User: The target is a translation elongation factor-like protein from a Marinimicrobia bacterium.

Target sequence: MKEEEIGYVSNFMGNISVVIIEMTSGTLETGDTVHFKGRTTDFSETVSSMQIDHESVDKVKKNDSLGLKVKNKVRKRDKVYKVVD

Starting antibody Fv, numbered sequentially along each chain: VH: EVQLQESGPSLVKPSQTLSLTCSVTGDSDSKDYISWIRKFPGNKLEYMGYIAYDGSTFYHPSLKSRISITRDTSKNQHYLQLSSVTTEDTATYYCANWQLLYWGEGTLVTVSA VL: DIVLTQSPATLSVTPGDSVSLSCRASQSILVFLHWYQQKSHESPRLLIKYVSVLVSGIPSRFSGSGSGTDFTLSINSVETEDFGMYFCQQTYQKLRTFGGGTKLEIK

Structure prediction before any mutation:
């Protein structure tokens, strides 16, 4: 299936396993699958919850910054893709 | 894009309730949370609290006994009430979206006998 | 409460100068630090979010750096429209707090 680039990693806080994603296009909703891709990063994760500054949100769009807890390490500037059908 | 505008009385007497309205126009989808912030004389900013999409609220602990933040989603209006005011509550009051990206123009409220 | 301490309180410069404004947190706030500008008779304007992410429409002469407790806002080649107040603000806790501000004024 195809993927659409939706943003990039602006920060990763390894001690709490939270990535900050900057949305550059498209939308992202709870239940979507994201693919993190960079020089040392290549994994997918289903979005189970998203937060903007301690408040849960169900959907984000271009120009939003969101926090997402992830199971694997990411690095600044890793690209973020949304899996689409 | 969101536009916000505060309105309400500019003069309130001590011991009364300060009541302000924030009118919100533009894209008001479910993630647009509204915060209230005030700026005291001397340029000190204080975050007062917010109301979230689901109607839950968070209040500054020092204001918790006196503050109420509510809304009317059918009118796209949010309300601030601050009871038992004193002259120390004199400030410019702003509403803003929760991320503080869009701010209202602010309204000066003076508490004076 | 997380206290944000900004320095200097006032910074007098000539247009064209490059400047750095400091914000120090009383405890680690990771990267949950944001910068605002407030010009005379205007509402605050968000410049930078999460330490270093420039808000759309903000000139590239603004940049931010730091993490944990020490943060810096830099303005490369100050322009006349840049004079005003600058505040840092944290969202590490639900109780958001602001710094006391730095006034950037013309020398």
């Amino acid at each position: 299936m195809k993927e659409e680039e939706i943003g990039y990693v602006s920060n990763f806080m390894g001690n709490i396993s939270v990535v900050i994603i900057e949305m550059t296009s498209g939308t992202l909703e709870t239940g979507d699958t994201v693919h993190f891709k960079g020089r040392t990063t290549d994994f997918s994760e289903t979005v189970s919850s998203m937060q903007i500054d301690h408040e849960s949100v169900d959907k984000v769009k271009k120009n939003d910054s969101l926090g997402l807890k992830v199971k694997n390490k990411v690095r600044k500037r890793d690209k973020v893709y949304k899996v689409v059908d | 894009e969101v536009q916000l505008q505060e309105s309400g009385p500019s003069l309130v007497k001590p011991s009364q309730t300060l009541s302000l309205t924030c009118s919100v126009t533009g894209d008001s989808d479910s993630k647009d949370y509204i915060s209230w912030i005030r700026k005291f004389p001397g340029n000190k900013l204080e975050y007062m609290g917010y109301i979230a999409y689901d109607g839950s609220t968070f209040y500054h602990p020092s204001l918790k006994s006196r503050i109420s933040i509510t809304r009317d989603t059918s009118k796209n209006q949010h309300y601030l009430q601050l009871s038992s005011v004193t002259t120390e509550d004199t400030a410019t009051y702003y509403c803003a979206n929760w991320q503080l990206l869009y701010w209202g123009e602010g309204t000066l409220v003076t508490v004076s006998a | 409460d997380i206290v944000l301490t900004q320095s200097p309180a006032t910074l007098s410069v000539t247009p064209g100068d490059s400047v750095s404004l400091s914000c120090r947190a009383s405890q680690s706030i990771l990267v949950f630090l944001h910068w605002y500008q407030q010009k005379s008779h205007e509402s605050p304007r968000l410049l930078i979010k999460y330490v270093s992410v420039l808000v759309s429409g903000i000139p590239s002469r603004f940049s931010g750096s730091g993490s944990g407790t020490d943060f810096t806002l830099s303005i490369n080649s100050v322009e006349t429209e840049d004079f005003g107040m600058y505040f840092c603000q944290q969202t590490y806790q639900k109780l958001r707090t602001f710094g006391g501000g730095t006034k950037l004024e013309i020398k």

Model: All the structures and binding outcomes discussed here come from computation, and none is measured.

User: The first variant combines VH L101Q, VL F32Y and VL V53T. VH L101 has no steady target contact, VL F32 rests on target M13, and VL V53 on target E22. Is affinity expected to increase?

Model: Yes, an increase is expected, and this becomes the working design. VL Y32 touches target H54 as well as M13, VL T53 stays against target E22, and VH Q101 remains uninvolved. VH D29 loses its salt bridge to target K61. The added hydroxyls may suit these polar neighbours, but no replacement can be credited alone.

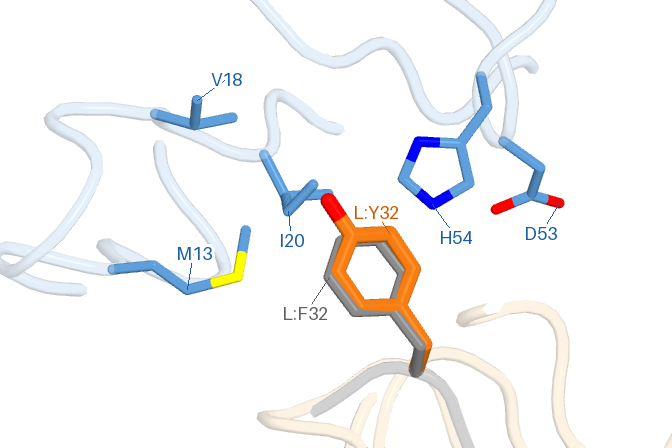
VL F32Y near target M13, D53 and H54, with the old side chain gray, the new one orange and target residues blue. Each close-up shows one of several predicted models, with close polar atoms joined by dashes; the text counts only contacts that most of the models share.

User: VL Y50 lies against target I20 and S65, and hydrogen-bonds to D53 and, through its backbone, N11. VL S52 grazes target K76. Is VL Y50Q with VL S52G stronger or weaker than the working design?

Model: Much weaker, by prediction, with no reliable pose. Glutamine can hydrogen-bond but probably cannot replace the ring's packing, and glycine may loosen the loop.

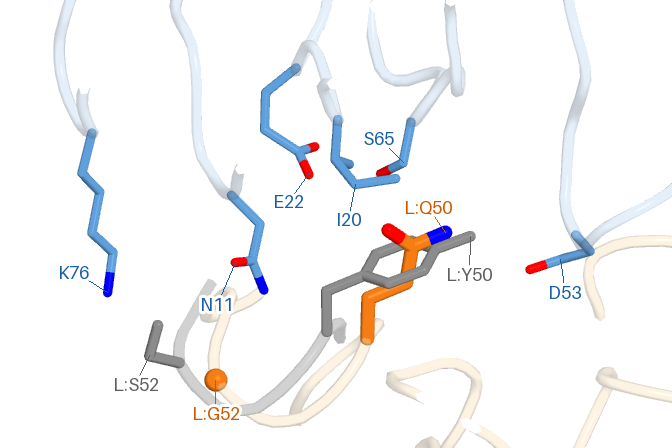
VL Y50Q and S52G near target N11, I20, D53 and K76.

User: Summarise the consequence of VH Y50H, VL Y50R and VL K94Y. VH Y50 packs against and hydrogen-bonds to target E55, VL K94 forms a salt bridge with it, and VL Y50 covers target I20.

Model: Greatly reduced binding is predicted, and the complex is uncertain. Two partners of target E55 change while a charge arrives beside hydrophobic I20, so several causes are plausible.

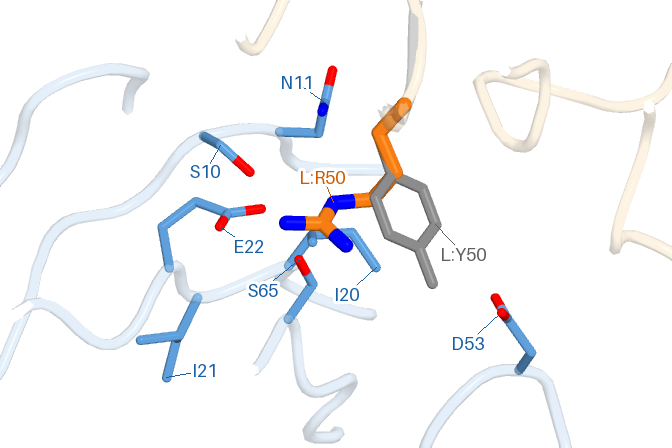
VL Y50R laid onto the working design's pose, near target N11, I20 and D53.

User: VL K49 forms a salt bridge with target E22 and hydrogen bonds with S65 and the N63 backbone. VL T91 packs against target D53 and hydrogen-bonds to it and, by its backbone, to H54. Should VL K49R with VL T91I increase affinity?

Model: No; a large decrease is expected, without a dependable pose. Arginine keeps the charge but may not fit lysine's bonding geometry, and isoleucine offers the aspartate no hydroxyl.

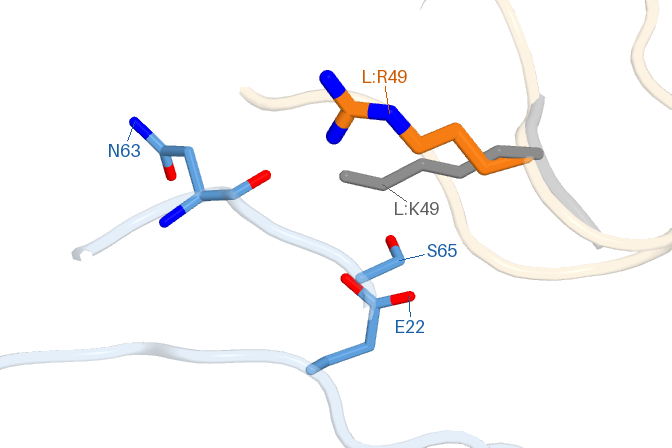
VL K49R overlaid on the working design's pose, near target E22, N63 and S65.

User: Is a variant with VH Y50I, VL L30K and VL V31L stronger or weaker? VH Y50 bonds to target E55, VL L30 touches target M13, and VL V31 touches target N11 and M13.

Model: Far weaker in the model, which cannot place it confidently. Isoleucine cannot supply tyrosine's hydrogen bond, and the VL replacements may upset the nonpolar cover over target M13.

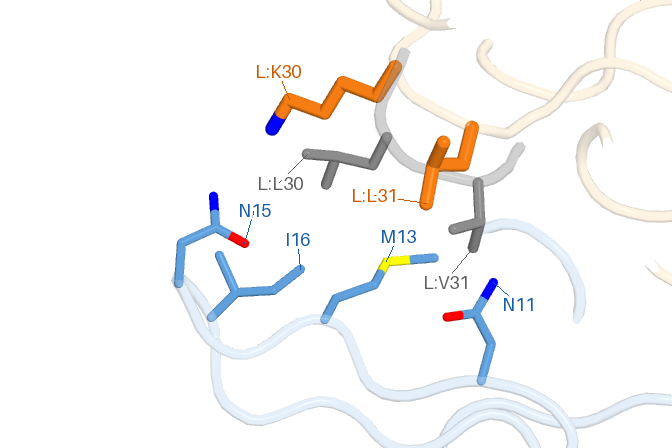
VL V31L and L30K near target N11, M13 and I16.

User: VL T53 sits against target E22. What does VL T53R alone do to binding?

Model: Binding is predicted to fall sharply, and no trustworthy pose emerges. Arginine beside glutamate looks attractive, but VL K49 already pairs with target E22. A site that accepts valine and threonine may lack room for a long second cation.

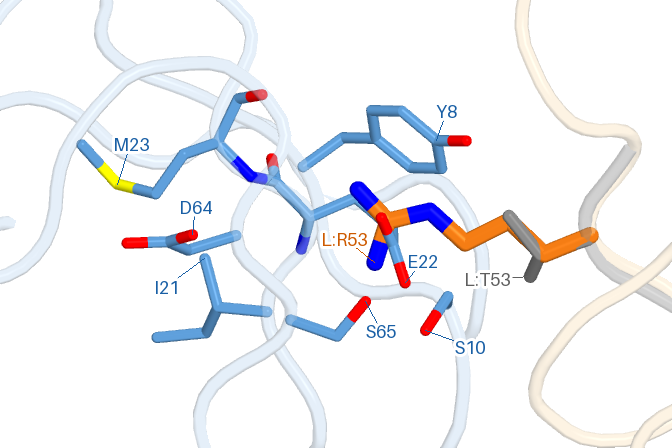
VL T53R laid onto the working design's pose, near target Y8, S10 and E22.

User: VL Y92 makes a backbone hydrogen bond to target H54, and VL K94 pairs with target E55. Are VL Y92S and VL K94S together expected to raise affinity?

Model: No; a steep drop is expected, with the pose unresolved. Serine could keep the backbone bond but cannot form a salt bridge, making the lost lysine a plausible cause.

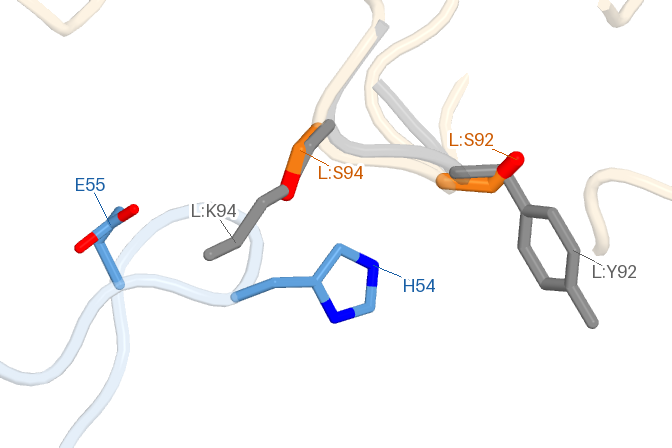
VL K94S and Y92S overlaid on the working design's pose, near target H54 and E55.

User: VH Y33 touches target E55 and bonds to the S56 backbone, VH W98 lies across target I52, D53 and E55, and VL K49 pairs with target E22. Are VH Y33K, VH W98E and VL K49S together stronger or weaker?

Model: Much weaker, the model predicts, and it settles on no pose. Two aromatic surfaces and a salt bridge are removed, and the new glutamate would probably be repelled by target D53 and E55.

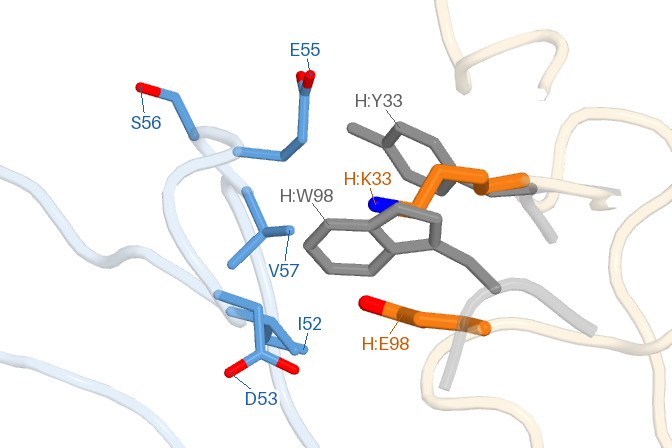
VH W98E and Y33K laid onto the working design's pose, near target I52, D53, E55 and S56.

User: Summarise the effect of VL K94G alone, at the lysine that pairs with target E55.

Model: Strongly reduced binding is predicted, with no credible pose. Tyrosine, serine and glycine all remove the positive charge here, which suggests that it matters, though glycine may also make the loop too flexible.

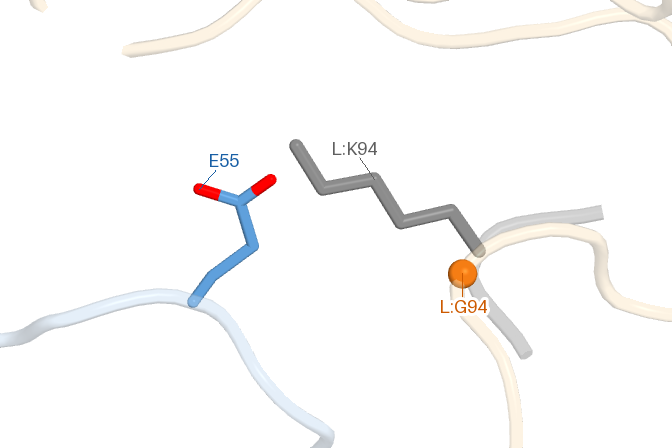
VL K94G overlaid on the working design's pose, near target E55.

User: Is VL Y50V with VL Y92M expected to increase affinity? The former tyrosine contacts target N11, I20, D53 and S65; the latter's backbone bonds to target H54.

Model: No; a large decrease is expected, and the placement is unreliable. Valine is hydrophobic but probably too short to fill the ring's place, and it cannot hydrogen-bond to target D53. The methionine's share is unknown.

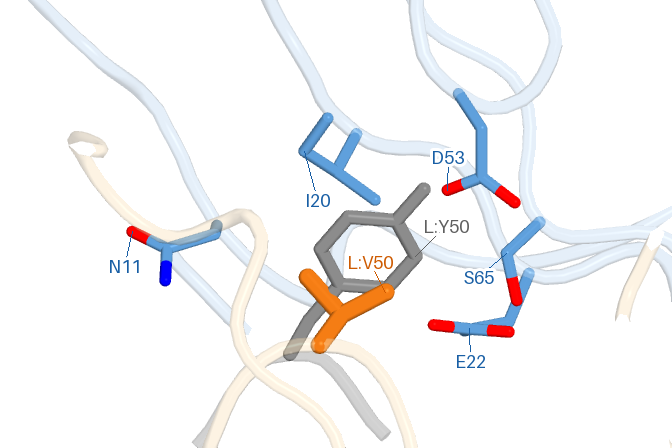
VL Y50V near target N11, I20, D53 and S65.

User: Is VL Y50P alone, replacing that same ring over target I20, stronger or weaker?

Model: Far weaker by prediction, with no convincing complex. Proline removes the aromatic ring, hydroxyl and backbone NH at once, and may distort the loop. The result implicates this position without separating those roles.

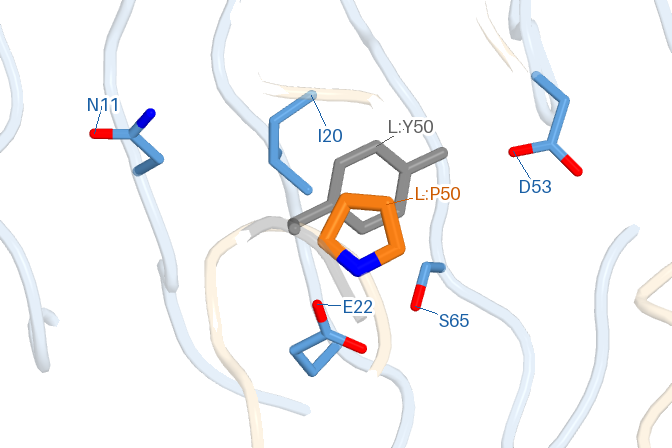
VL Y50P near target N11, I20, D53 and S65.

User: What follows from VL Y50R, T53W and R96N? Currently VL Y50 bonds to target D53, VL T53 touches target E22, and VL R96 only brushes target D53.

Model: A severe loss of binding is predicted, leaving the pose in doubt. The tyrosine's packing is given up again, tryptophan may crowd its site, and a positive charge disappears near an acidic loop.

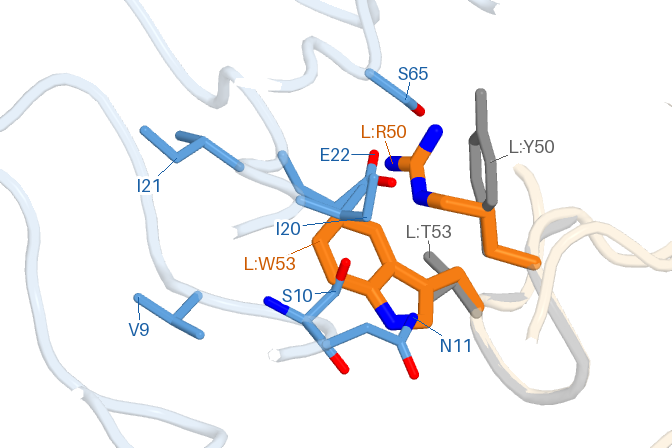
VL Y50R and T53W laid onto the working design's pose, near target S10, I20 and E22.

User: Should VL Y50K, T53N and T91L increase affinity? VL Y50 and T91 both hydrogen-bond to target D53, while VL T53 meets target E22.

Model: No; a major decrease is expected, and no pose is secure. Both hydroxyls serving target D53 are removed, and a flexible lysine is probably a poor substitute for the ring.

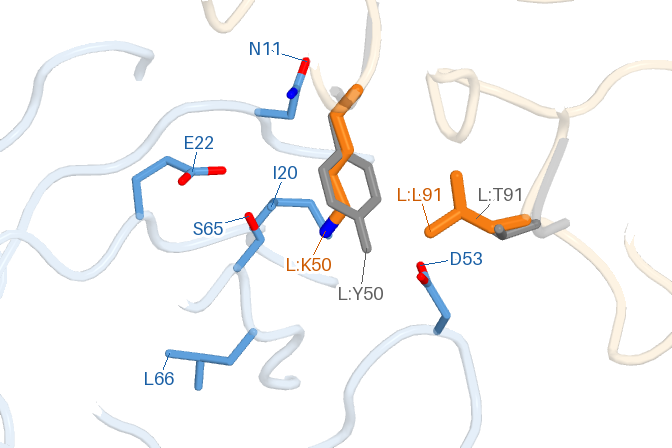
VL Y50K and T91L overlaid on the working design's pose, near target I20, D53 and S65.

User: VL Y32 packs against target M13 and H54, and VL T91 bonds to target D53. Is VL Y32I with VL T91I stronger or weaker?

Model: Much weaker in the prediction, which yields no firm pose. Isoleucine may lack the ring's reach at VL 32 and leave the aspartate short of a partner at VL 91.

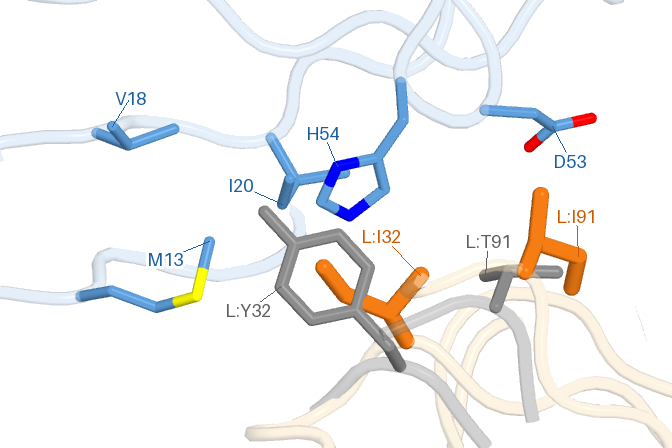
VL Y32I and T91I near target M13, D53 and H54.

User: Summarise the consequence of VL Y92N, where the tyrosine hydrogen-bonds to target H54 through its backbone.

Model: Enhanced binding is predicted, and this becomes the working design. VL N92 hydrogen-bonds to target H54, and VL R96 gains a salt bridge with target D53. The compact amide may suit the histidine better than a bulky ring does. The earlier serine and methionine came with other replacements, so they cannot be compared directly.

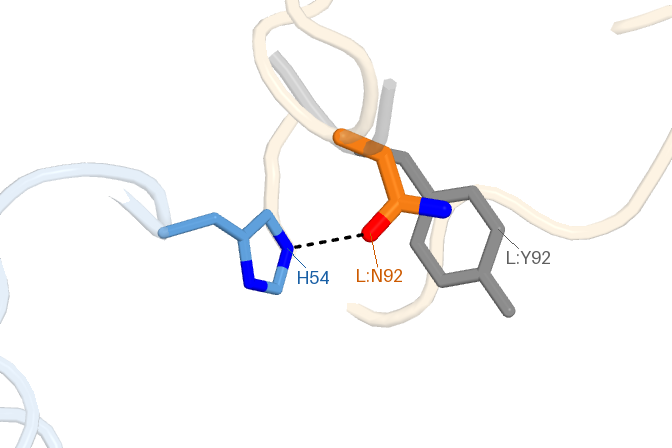
VL Y92N beside target H54.

User: VH D32 forms a salt bridge with target K61, and VH A52 makes no steady contact. Is VH D32S with VH A52L expected to increase affinity?

Model: Yes, an increase is expected, and both replacements join the working design. VH L52 packs against target E55, and VH Y33 now touches target V57. VH S32 makes no lasting contact, and the salt bridge from VL R96 to target D53 also goes. Added packing may outweigh the lost charge pairs, though neither replacement is tested alone.

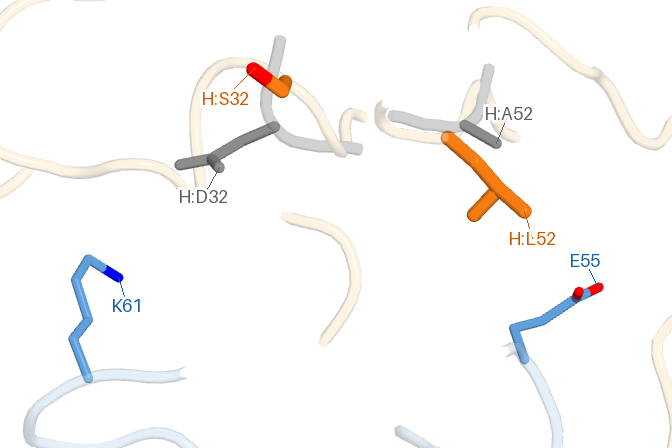
VH D32S and A52L near target E55 and K61.

User: VH K31 has no steady target contact, while VL T91 packs against and bonds to target D53. Is VH K31E with VL T91S stronger or weaker?

Model: Weaker, by prediction, so the working design stands. VL S91 keeps both interactions with target D53, and VH E31 remains uninvolved, but VH Y33 loses touch with target V57. These contacts do not clearly explain which replacement is responsible.

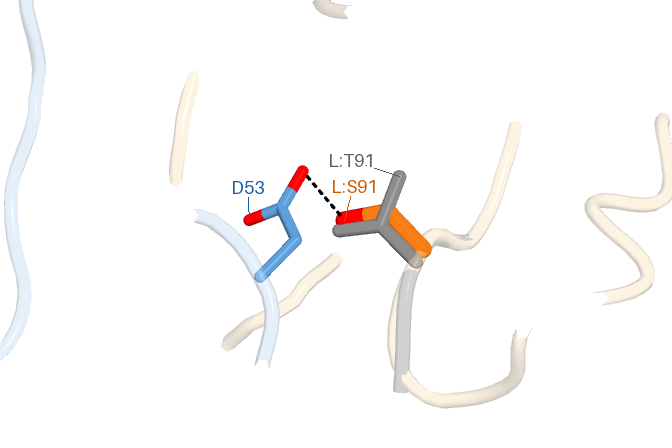
VL T91S beside target D53.

User: Which design is best overall?

Model: The one carrying VH D32S, A52L and L101Q with VL F32Y, V53T and Y92N. It has a confidently modelled interface and is predicted to bind far better than the start.

Its sequence: VH: EVQLQESGPSLVKPSQTLSLTCSVTGDSDSKSYISWIRKFPGNKLEYMGYILYDGSTFYHPSLKSRISITRDTSKNQHYLQLSSVTTEDTATYYCANWQLQYWGEGTLVTVSA VL: DIVLTQSPATLSVTPGDSVSLSCRASQSILVYLHWYQQKSHESPRLLIKYVSTLVSGIPSRFSGSGSGTDFTLSINSVETEDFGMYFCQQTNQKLRTFGGGTKLEIK

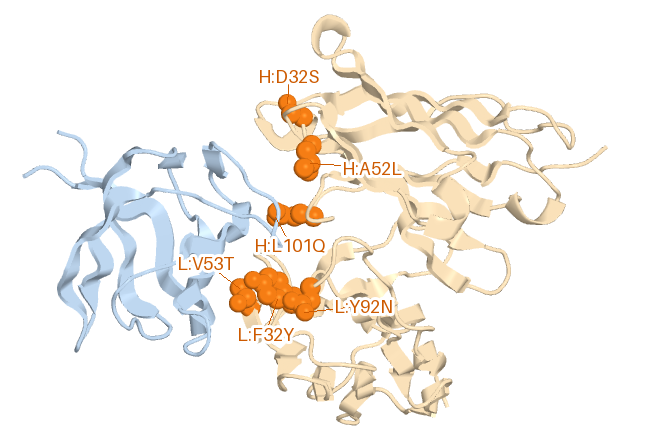
The final complex, with the target pale blue, the binder pale orange and side chains that differ from the start as orange spheres.

User: What does this target want from a binder?

Model: The predictions favor surrounding the target's I52 to E55 stretch with rings and polar partners. Tyrosine at VL 50 covers target I20 and bonds to D53, threonine at VL 91 also bonds to D53, and asparagine at VL 92 engages H54. VH Y50, L52 and W98 pack around target E55, with VH W98 and Q99 touching I52. Lysine at VL 94 also seems worth keeping, although its salt bridge is not among the final design's contacts.

Elsewhere, target M13 is covered by nonpolar VL L30 and V31 and aromatic VL Y32, while target E22 suits lysine at VL 49 beside a small residue at VL 53. Salt bridges to target K61 appear dispensable.

The predictions disfavor replacing VL Y50, arginine at VL 53 and glycine at VL 94. With less certainty, since these came in combinations, they also disfavor aliphatic side chains at VL 91 and an acid at VH 98.